The surface that this nanobody covered on its target, a protein-tyrosine-phosphatase from Campylobacterales, centred on a loop presenting a histidine and an isoleucine, with a second loop and several glutamates nearby. All structures and binding effects described here were computed, and none was measured.

Target sequence: MKSIIFVCLGNICRSSLAEGVANQRVKELGLNVKIESAGLSRYHNGEAPCALSQEIAKKHGLDISHQISQHTSEFDLGSFDLVVALDESNKKELLSMGLSNVKKLGDFGFGGKGVADLYYEPHKEEEVWEMVSVGVEKILEEMF

Starting binder: EVQLVESGGGLVQAGGSLRLSCVASGIIISDNMMAWYRQPPGNERDWVATIYKDKIRYADSVKGRFTVSRDNAKNTLYLQMNSLEPEDTATYYCWDKDNQIWGQGTLVTVSS

The two are predicted to dock like this:
Amino acid sequence: MKSIIFVCLGNICRSSLAEGVANQRVKELGLNVKIESAGLSRYHNGEAPCALSQEIAKKHGLDISHQISQHTSEFDLGSFDLVVALDESNKKELLSMGLSNVKKLGDFGFGGKGVADLYYEPHKEEEVWEMVSVGVEKILEEMF
Amino acid sequence: EVQLVESGGGLVQAGGSLRLSCVASGIIISDNMMAWYRQPPGNERDWVATIYKDKIRYADSVKGRFTVSRDNAKNTLYLQMNSLEPEDTATYYCWDKDNQIWGQGTLVTVSS
């Protein structure tokens, strides 16, 4: 069984959304893939996904309201087939931990562009949805 | 075989209480992210509550009325439902996120 973990800073706006999109797509395609998400900071641990990410997901028929933010230390990141960073800062921190299995979501269809953090840029929700949904699709296409 | 089996549903008058159980077999749920969902007749399945380790979150519609607990010795998740309203009528499902397994559900009917 293949495994993917999405990693951003807080695990509330970006990686939480990516996990939801990936799980929905894996179910639609009948794939047997483990999908997780986590944050590089403990600041938001225990919190729900941010309201904007829940709203944009709901507009597209996706329910992520069940999620609880968790820190990357809950996982053995090196054991995943792919660790997906949401931006360059996330990727650099993950690489500094000695990981070799790290790619950015934006590498999959957006020239390596970082996914905007809706916590700080709430007006970019449609852009974030597009990048996440296309990126997840391309990741699954490359893995299968 | 891995299963989740809900029980405790039934018919109850508005203002009443019920306690639902979700018994897991074939897996240990003590540290899993577990959730309760409900599906009102003719509607989509709605999130009710999530428990992960010592953290619990509730949907706004049930806050203060519903309580989730877990008994690790019995490998069982509970949903205590108080001050029930007709809008709480639904089939209630437990879900293990870690194993991606749903129970078969238990019907709760709240009469006015």

Numbering runs sequentially along each chain, without an antibody scheme. At the start, binder residues Y37 and W47 in the framework, T50 in CDR2 and W95 in CDR3 surrounded target H66. CDR2 also covered target I68 and reached Q70 and E74, while K97 in CDR3 formed salt bridges with target E19 and E36. Each trial mutated the incumbent, the best binder so far, and was compared with it.

The M33->L mutation in CDR1 compromised predicted affinity. Methionine had only grazed target H66, Q67 and I68, and the leucine variant could not be placed reliably, so the contacts did not explain the loss.

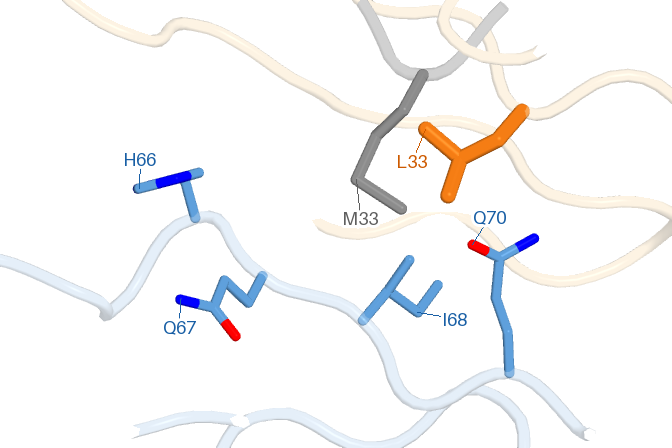
M33->L beside target H66, Q67, I68 and Q70, with the old side chain gray, the new one orange and target residues blue. In every panel, a dashed line is a polar contact in that particular model; only those that persist from model to model count as bonds in the text.

With T50->I, K53->R and R57->K together in CDR2, modelled binding deteriorated. T50 had hydrogen-bonded to the backbone of target H66, K53 had paired with target E74, and R57 had hydrogen-bonded to the target backbone at S65 and Q67. Isoleucine lacks threonine's hydroxyl, but with three changes and an uncertain pose, no single cause could be assigned.

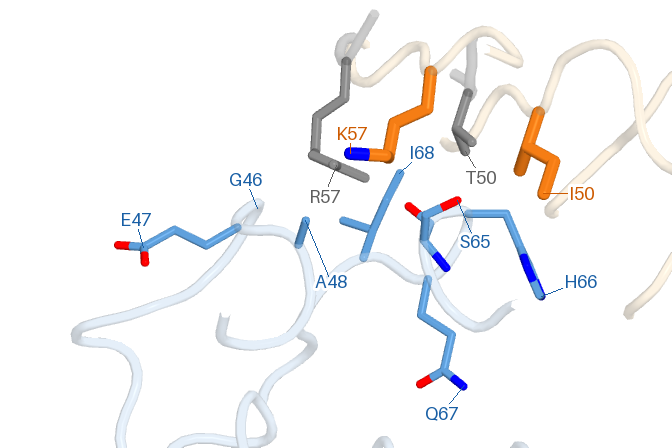
R57->K and T50->I near target A48 and S65 through I68.

Versus the incumbent, the R57->I variant was predicted to be about an equally good binder. Isoleucine gave up the hydrogen bonds to the target backbone but still lay against A48 and I68, suggesting that hydrophobic packing could compensate for them. The starting design remained the incumbent.

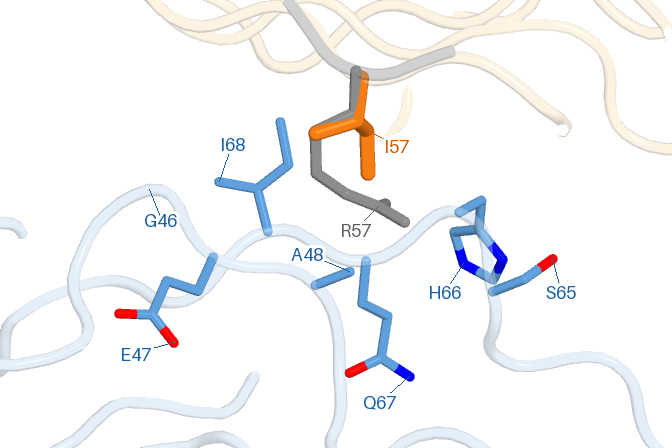
R57->I near target A48, S65, Q67 and I68.

The binder was changed by K55->R in CDR2, and predicted binding was enhanced. Lysine had touched target G46 and I68, whereas arginine touched only I68. Its broad guanidinium group may have covered that side chain better, although no new contact accounted for the gain. R55 was carried forward.

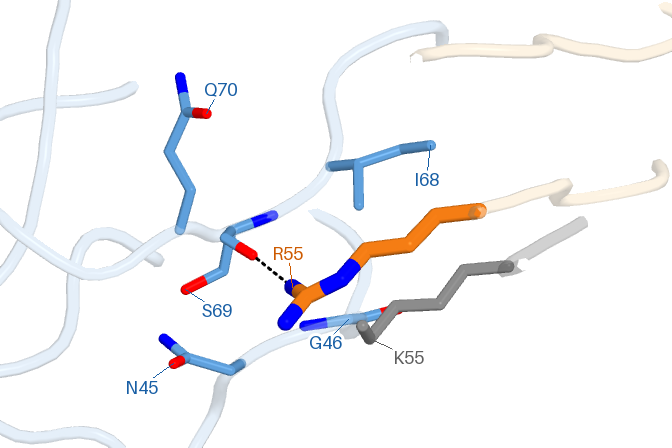
K55->R near target N45, G46 and I68.

Combining N32->S, M33->I and R55->I was a large loss for computed binding. Binder N32 had made no lasting contact, M33 had brushed target H66 and I68, and R55 had rested on I68. No dependable pose emerged to show whether either branched isoleucine fitted poorly, and the set was dropped.

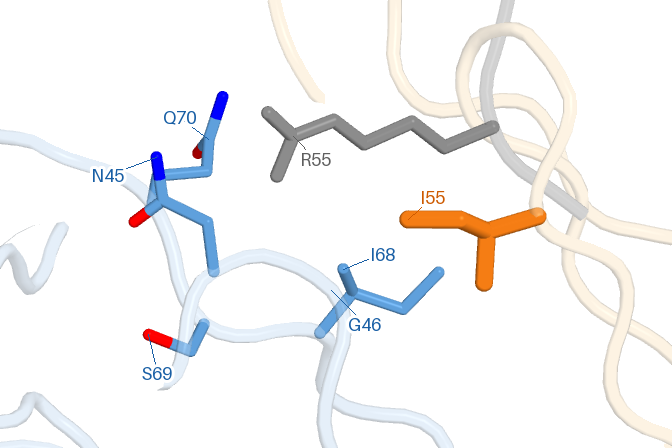
R55->I near target N45, G46 and I68.

Predicted binding with T50->K, R57->E and Q100->M worsened sharply. The first two replaced side chains that had hydrogen-bonded to the target backbone and flanked I68, while Q100 in CDR3 had scarcely reached target N23. A long, charged lysine may have been hard to bury at position 50, but the pose was unresolved and the effects inseparable.

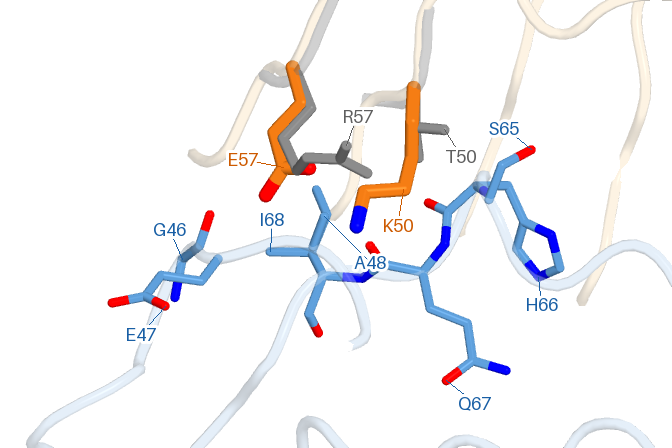
R57->E and T50->K, laid onto the earlier design's pose, near target A48, H66 and I68.

The M33->L mutation, now tried with R55 present, severely compromised predicted affinity. Methionine's contact with target H66 and I68 had again been faint, and the variant again lacked a trustworthy pose, leaving the size of the penalty unexplained.

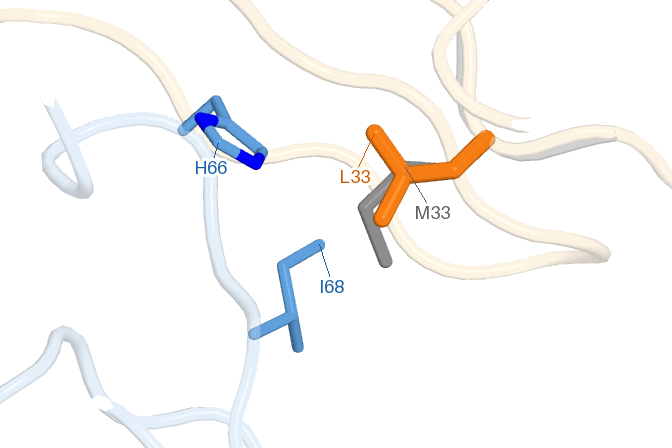
M33->L, laid onto the earlier design's pose, beside target H66 and I68.

For R57->P, modelled binding deteriorated relative to the incumbent. Proline could not supply arginine's hydrogen bonds to target S65 and Q67, but neither could the tolerated isoleucine. Poorer packing against target A48 and I68, or strain in the binder backbone, therefore seemed likelier, though no firm pose was available to check.

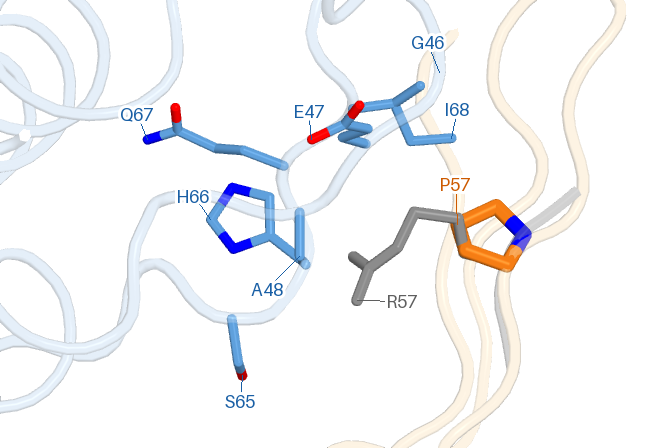
R57->P, laid onto the earlier design's pose, near target A48, S65, Q67 and I68.

The R57->Q variant was predicted to be a weaker binder than the incumbent, and its placement was uncertain. Glutamine may have offered neither arginine's reach to the target backbone nor isoleucine's nonpolar surface for target A48 and I68.

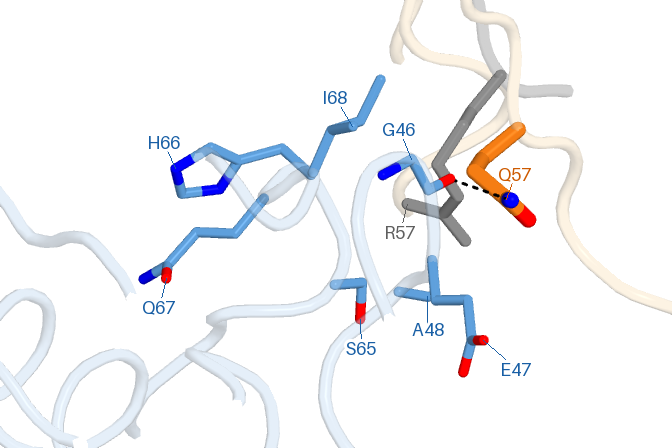
R57->Q near target A48, S65, Q67 and I68.

The binder was changed by R57->K alone, and a large impairment of computed binding followed. Lysine kept the positive charge yet gave no convincing pose. Arginine's contribution therefore probably lay in its shape and its ability to pack while donating several hydrogen bonds. R57 stayed.

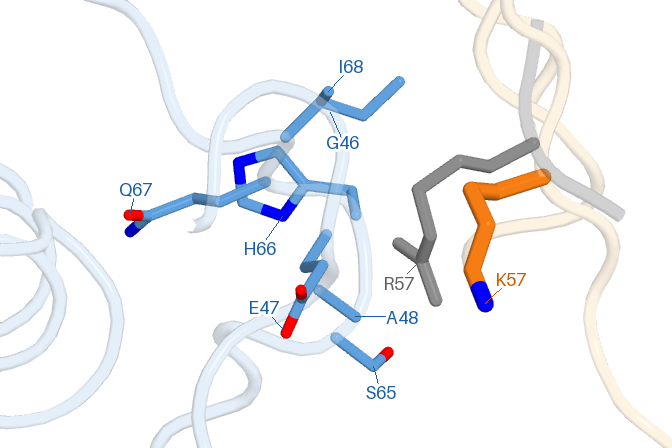
R57->K near target A48, S65, Q67 and I68.

Pairing T50->S with Y52->W in CDR2 was a gain for predicted binding. Serine kept the hydrogen bond to the backbone of target H66 and the contact with I68, though it no longer packed against H66. Tyrosine had rested on target Q70, and the larger tryptophan spread across I68, Q70 and E74. Nearby, binder M33 reached target Q70, binder R55 moved from target I68 to N45 and G46, and binder Y37 lost a hydrogen bond to target D63. The wider aromatic surface may have helped, but neither mutation was tested alone. Both were kept.

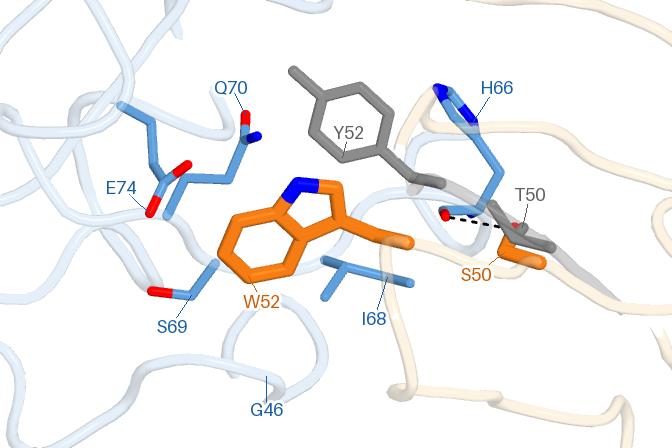
Y52->W and T50->S near target H66, I68, Q70 and E74.

Modelled binding with N32->E, M33->L and N99->D improved greatly. Leucine settled against target H66 and I68, where methionine had touched I68 and Q70. E32 made no lasting contact, and D99 in CDR3 only brushed target K27. Elsewhere, binder D98 gained a salt bridge with target K34, Y37 recovered its bond to target D63, and R55 returned to target I68 as W52 left it. Since leucine had twice been unfavorable alone, either the altered CDR2 accommodated it or the acidic mutations outweighed its cost. All three entered the incumbent.

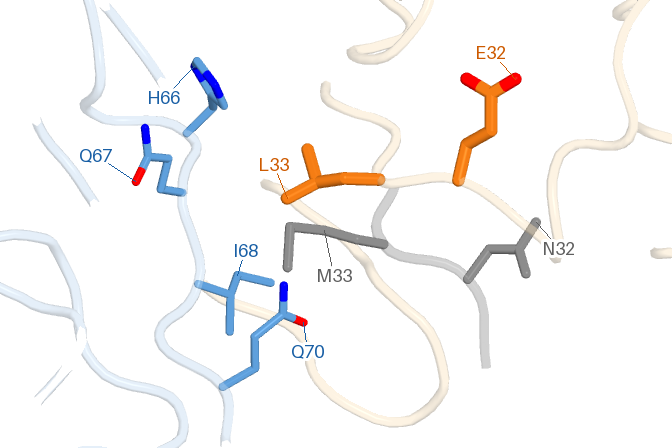
M33->L and N32->E, with target H66, Q67, I68 and Q70.

The D98->N mutation in CDR3 greatly compromised predicted affinity. Aspartate had formed a salt bridge with target K34 despite the like charge of nearby E36. Asparagine, similar in size but neutral, held no steady contact, and binder L33 also lost its packing against target I68. The attraction to K34 apparently outweighed any repulsion from E36.

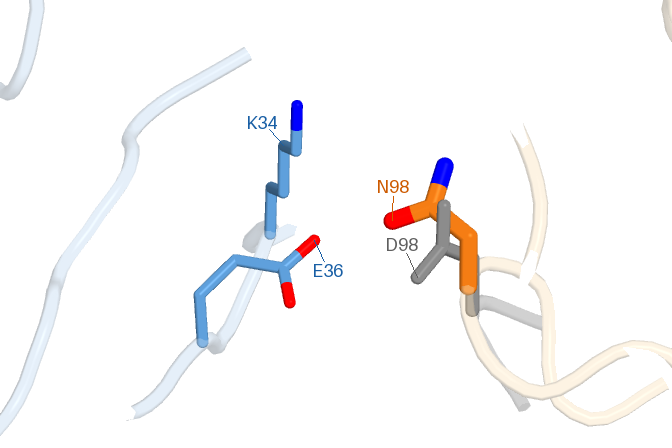
D98->N beside target K34 and E36.

With D98->N and Q100->N together, computed binding deteriorated. The salt bridge gave way to glancing contact with target K34 and E36. Q100 had packed against and hydrogen-bonded with target N23 and K27, contacts the shorter asparagine lost. Binder Y37 also released target D63, while W52 replaced R55 against target I68. Why the pair cost less than D98->N alone was unclear from these contacts, and neither mutation was kept.

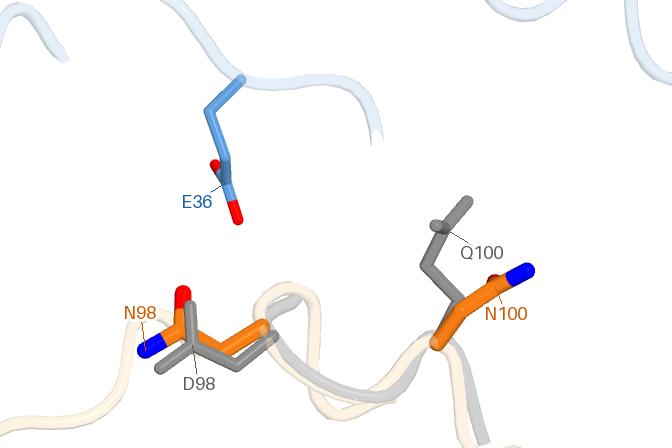
D98->N and Q100->N near target E36, with the old binder laid onto the new pose.

Versus the incumbent, the D54->S variant was predicted to be the stronger binder. Neither residue at this CDR2 position touched the target steadily, but neighbouring K53 took over from W52 in packing against target E74. Removing a negative charge may have eased the loop's approach to that glutamate. S54 was carried forward.

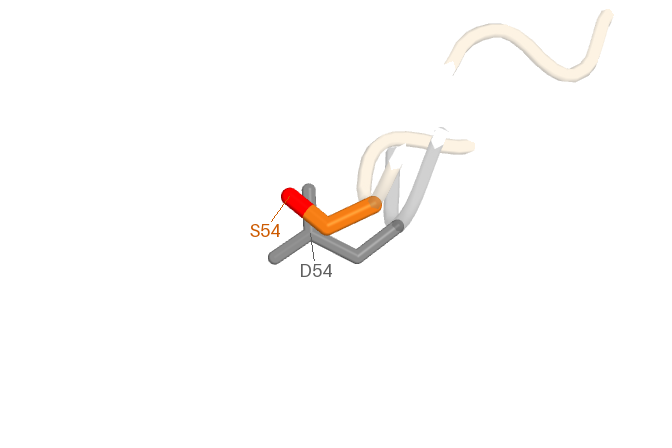
D54->S, with no target residue close enough to be drawn.

The binder was changed by D31->F in CDR1, and predicted binding was impaired. Aspartate had lain just within reach of target K34, whereas phenylalanine found no steady partner. The mutation may have traded a weak electrostatic attraction for an exposed hydrophobic ring, and it was discarded.

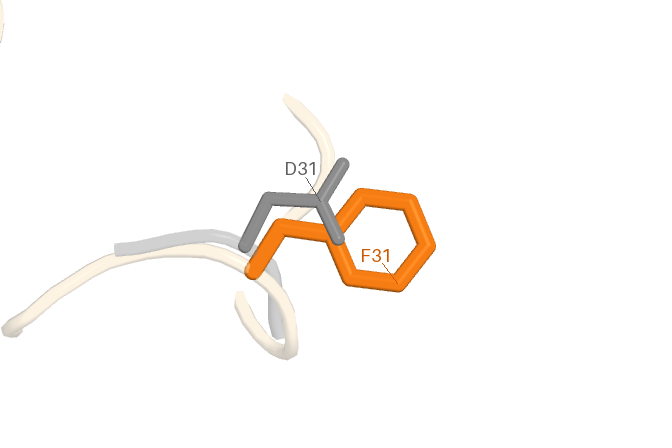
D31->F, with no target residue near enough to appear.

The combination of S50->T, W52->Y and R55->Y was a large loss for modelled binding. Threonine kept the backbone hydrogen bond and regained packing against target H66, and Y55 added target G46 to arginine's contacts with N45 and I68. However, Y52 reached only target Q70 where tryptophan had also covered F75, and binder K53 stopped packing against target E74. Weaker coverage of that edge or the loss of arginine could have been responsible, and the trial did not separate them.

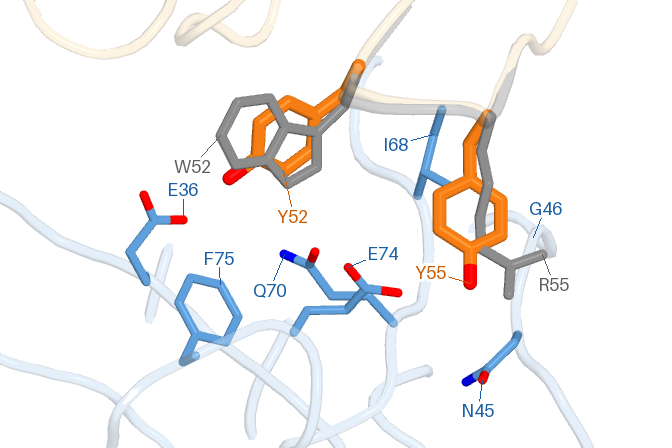
R55->Y and W52->Y near target N45, G46, I68, Q70, E74 and F75.

The best design overall carried N32->E, M33->L, T50->S, Y52->W, D54->S, K55->R and N99->D. It was predicted to bind far better than the starting nanobody, with a confidently modelled interface.

Final binder: EVQLVESGGGLVQAGGSLRLSCVASGIIISDELMAWYRQPPGNERDWVASIWKSRIRYADSVKGRFTVSRDNAKNTLYLQMNSLEPEDTATYYCWDKDDQIWGQGTLVTVSS

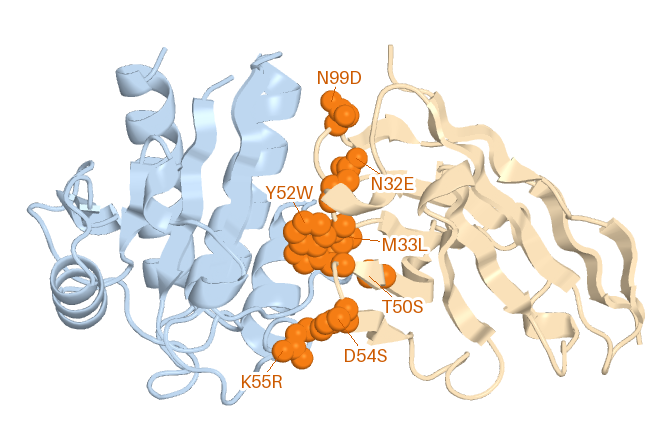
The final complex, with the target pale blue, the binder pale orange and side chains that differ from the start as orange spheres.

The predictions favored a binder that enclosed target H66 with aromatic side chains at 37, 47 and 95, none of which was varied, and bonded to its backbone through a small hydroxyl residue at 50. Around target I68 they favored arginine at binder 55 and 57, with isoleucine tolerated at 57 in the starting design. Tryptophan at 52, introduced with S50, covered target Q70 and F75, while leucine at 33 was favored only as part of a later combination. In CDR3, the preferred design set K97 against target E19 and E36, an acidic D98 against target K34, and Q100 along the target helix at N23 and K27. Just outside the interface, serine was preferred to aspartate at binder 54. The predictions argued against neutralizing D98, placing phenylalanine at 31, or replacing R57 with proline, glutamine or even the similarly charged lysine.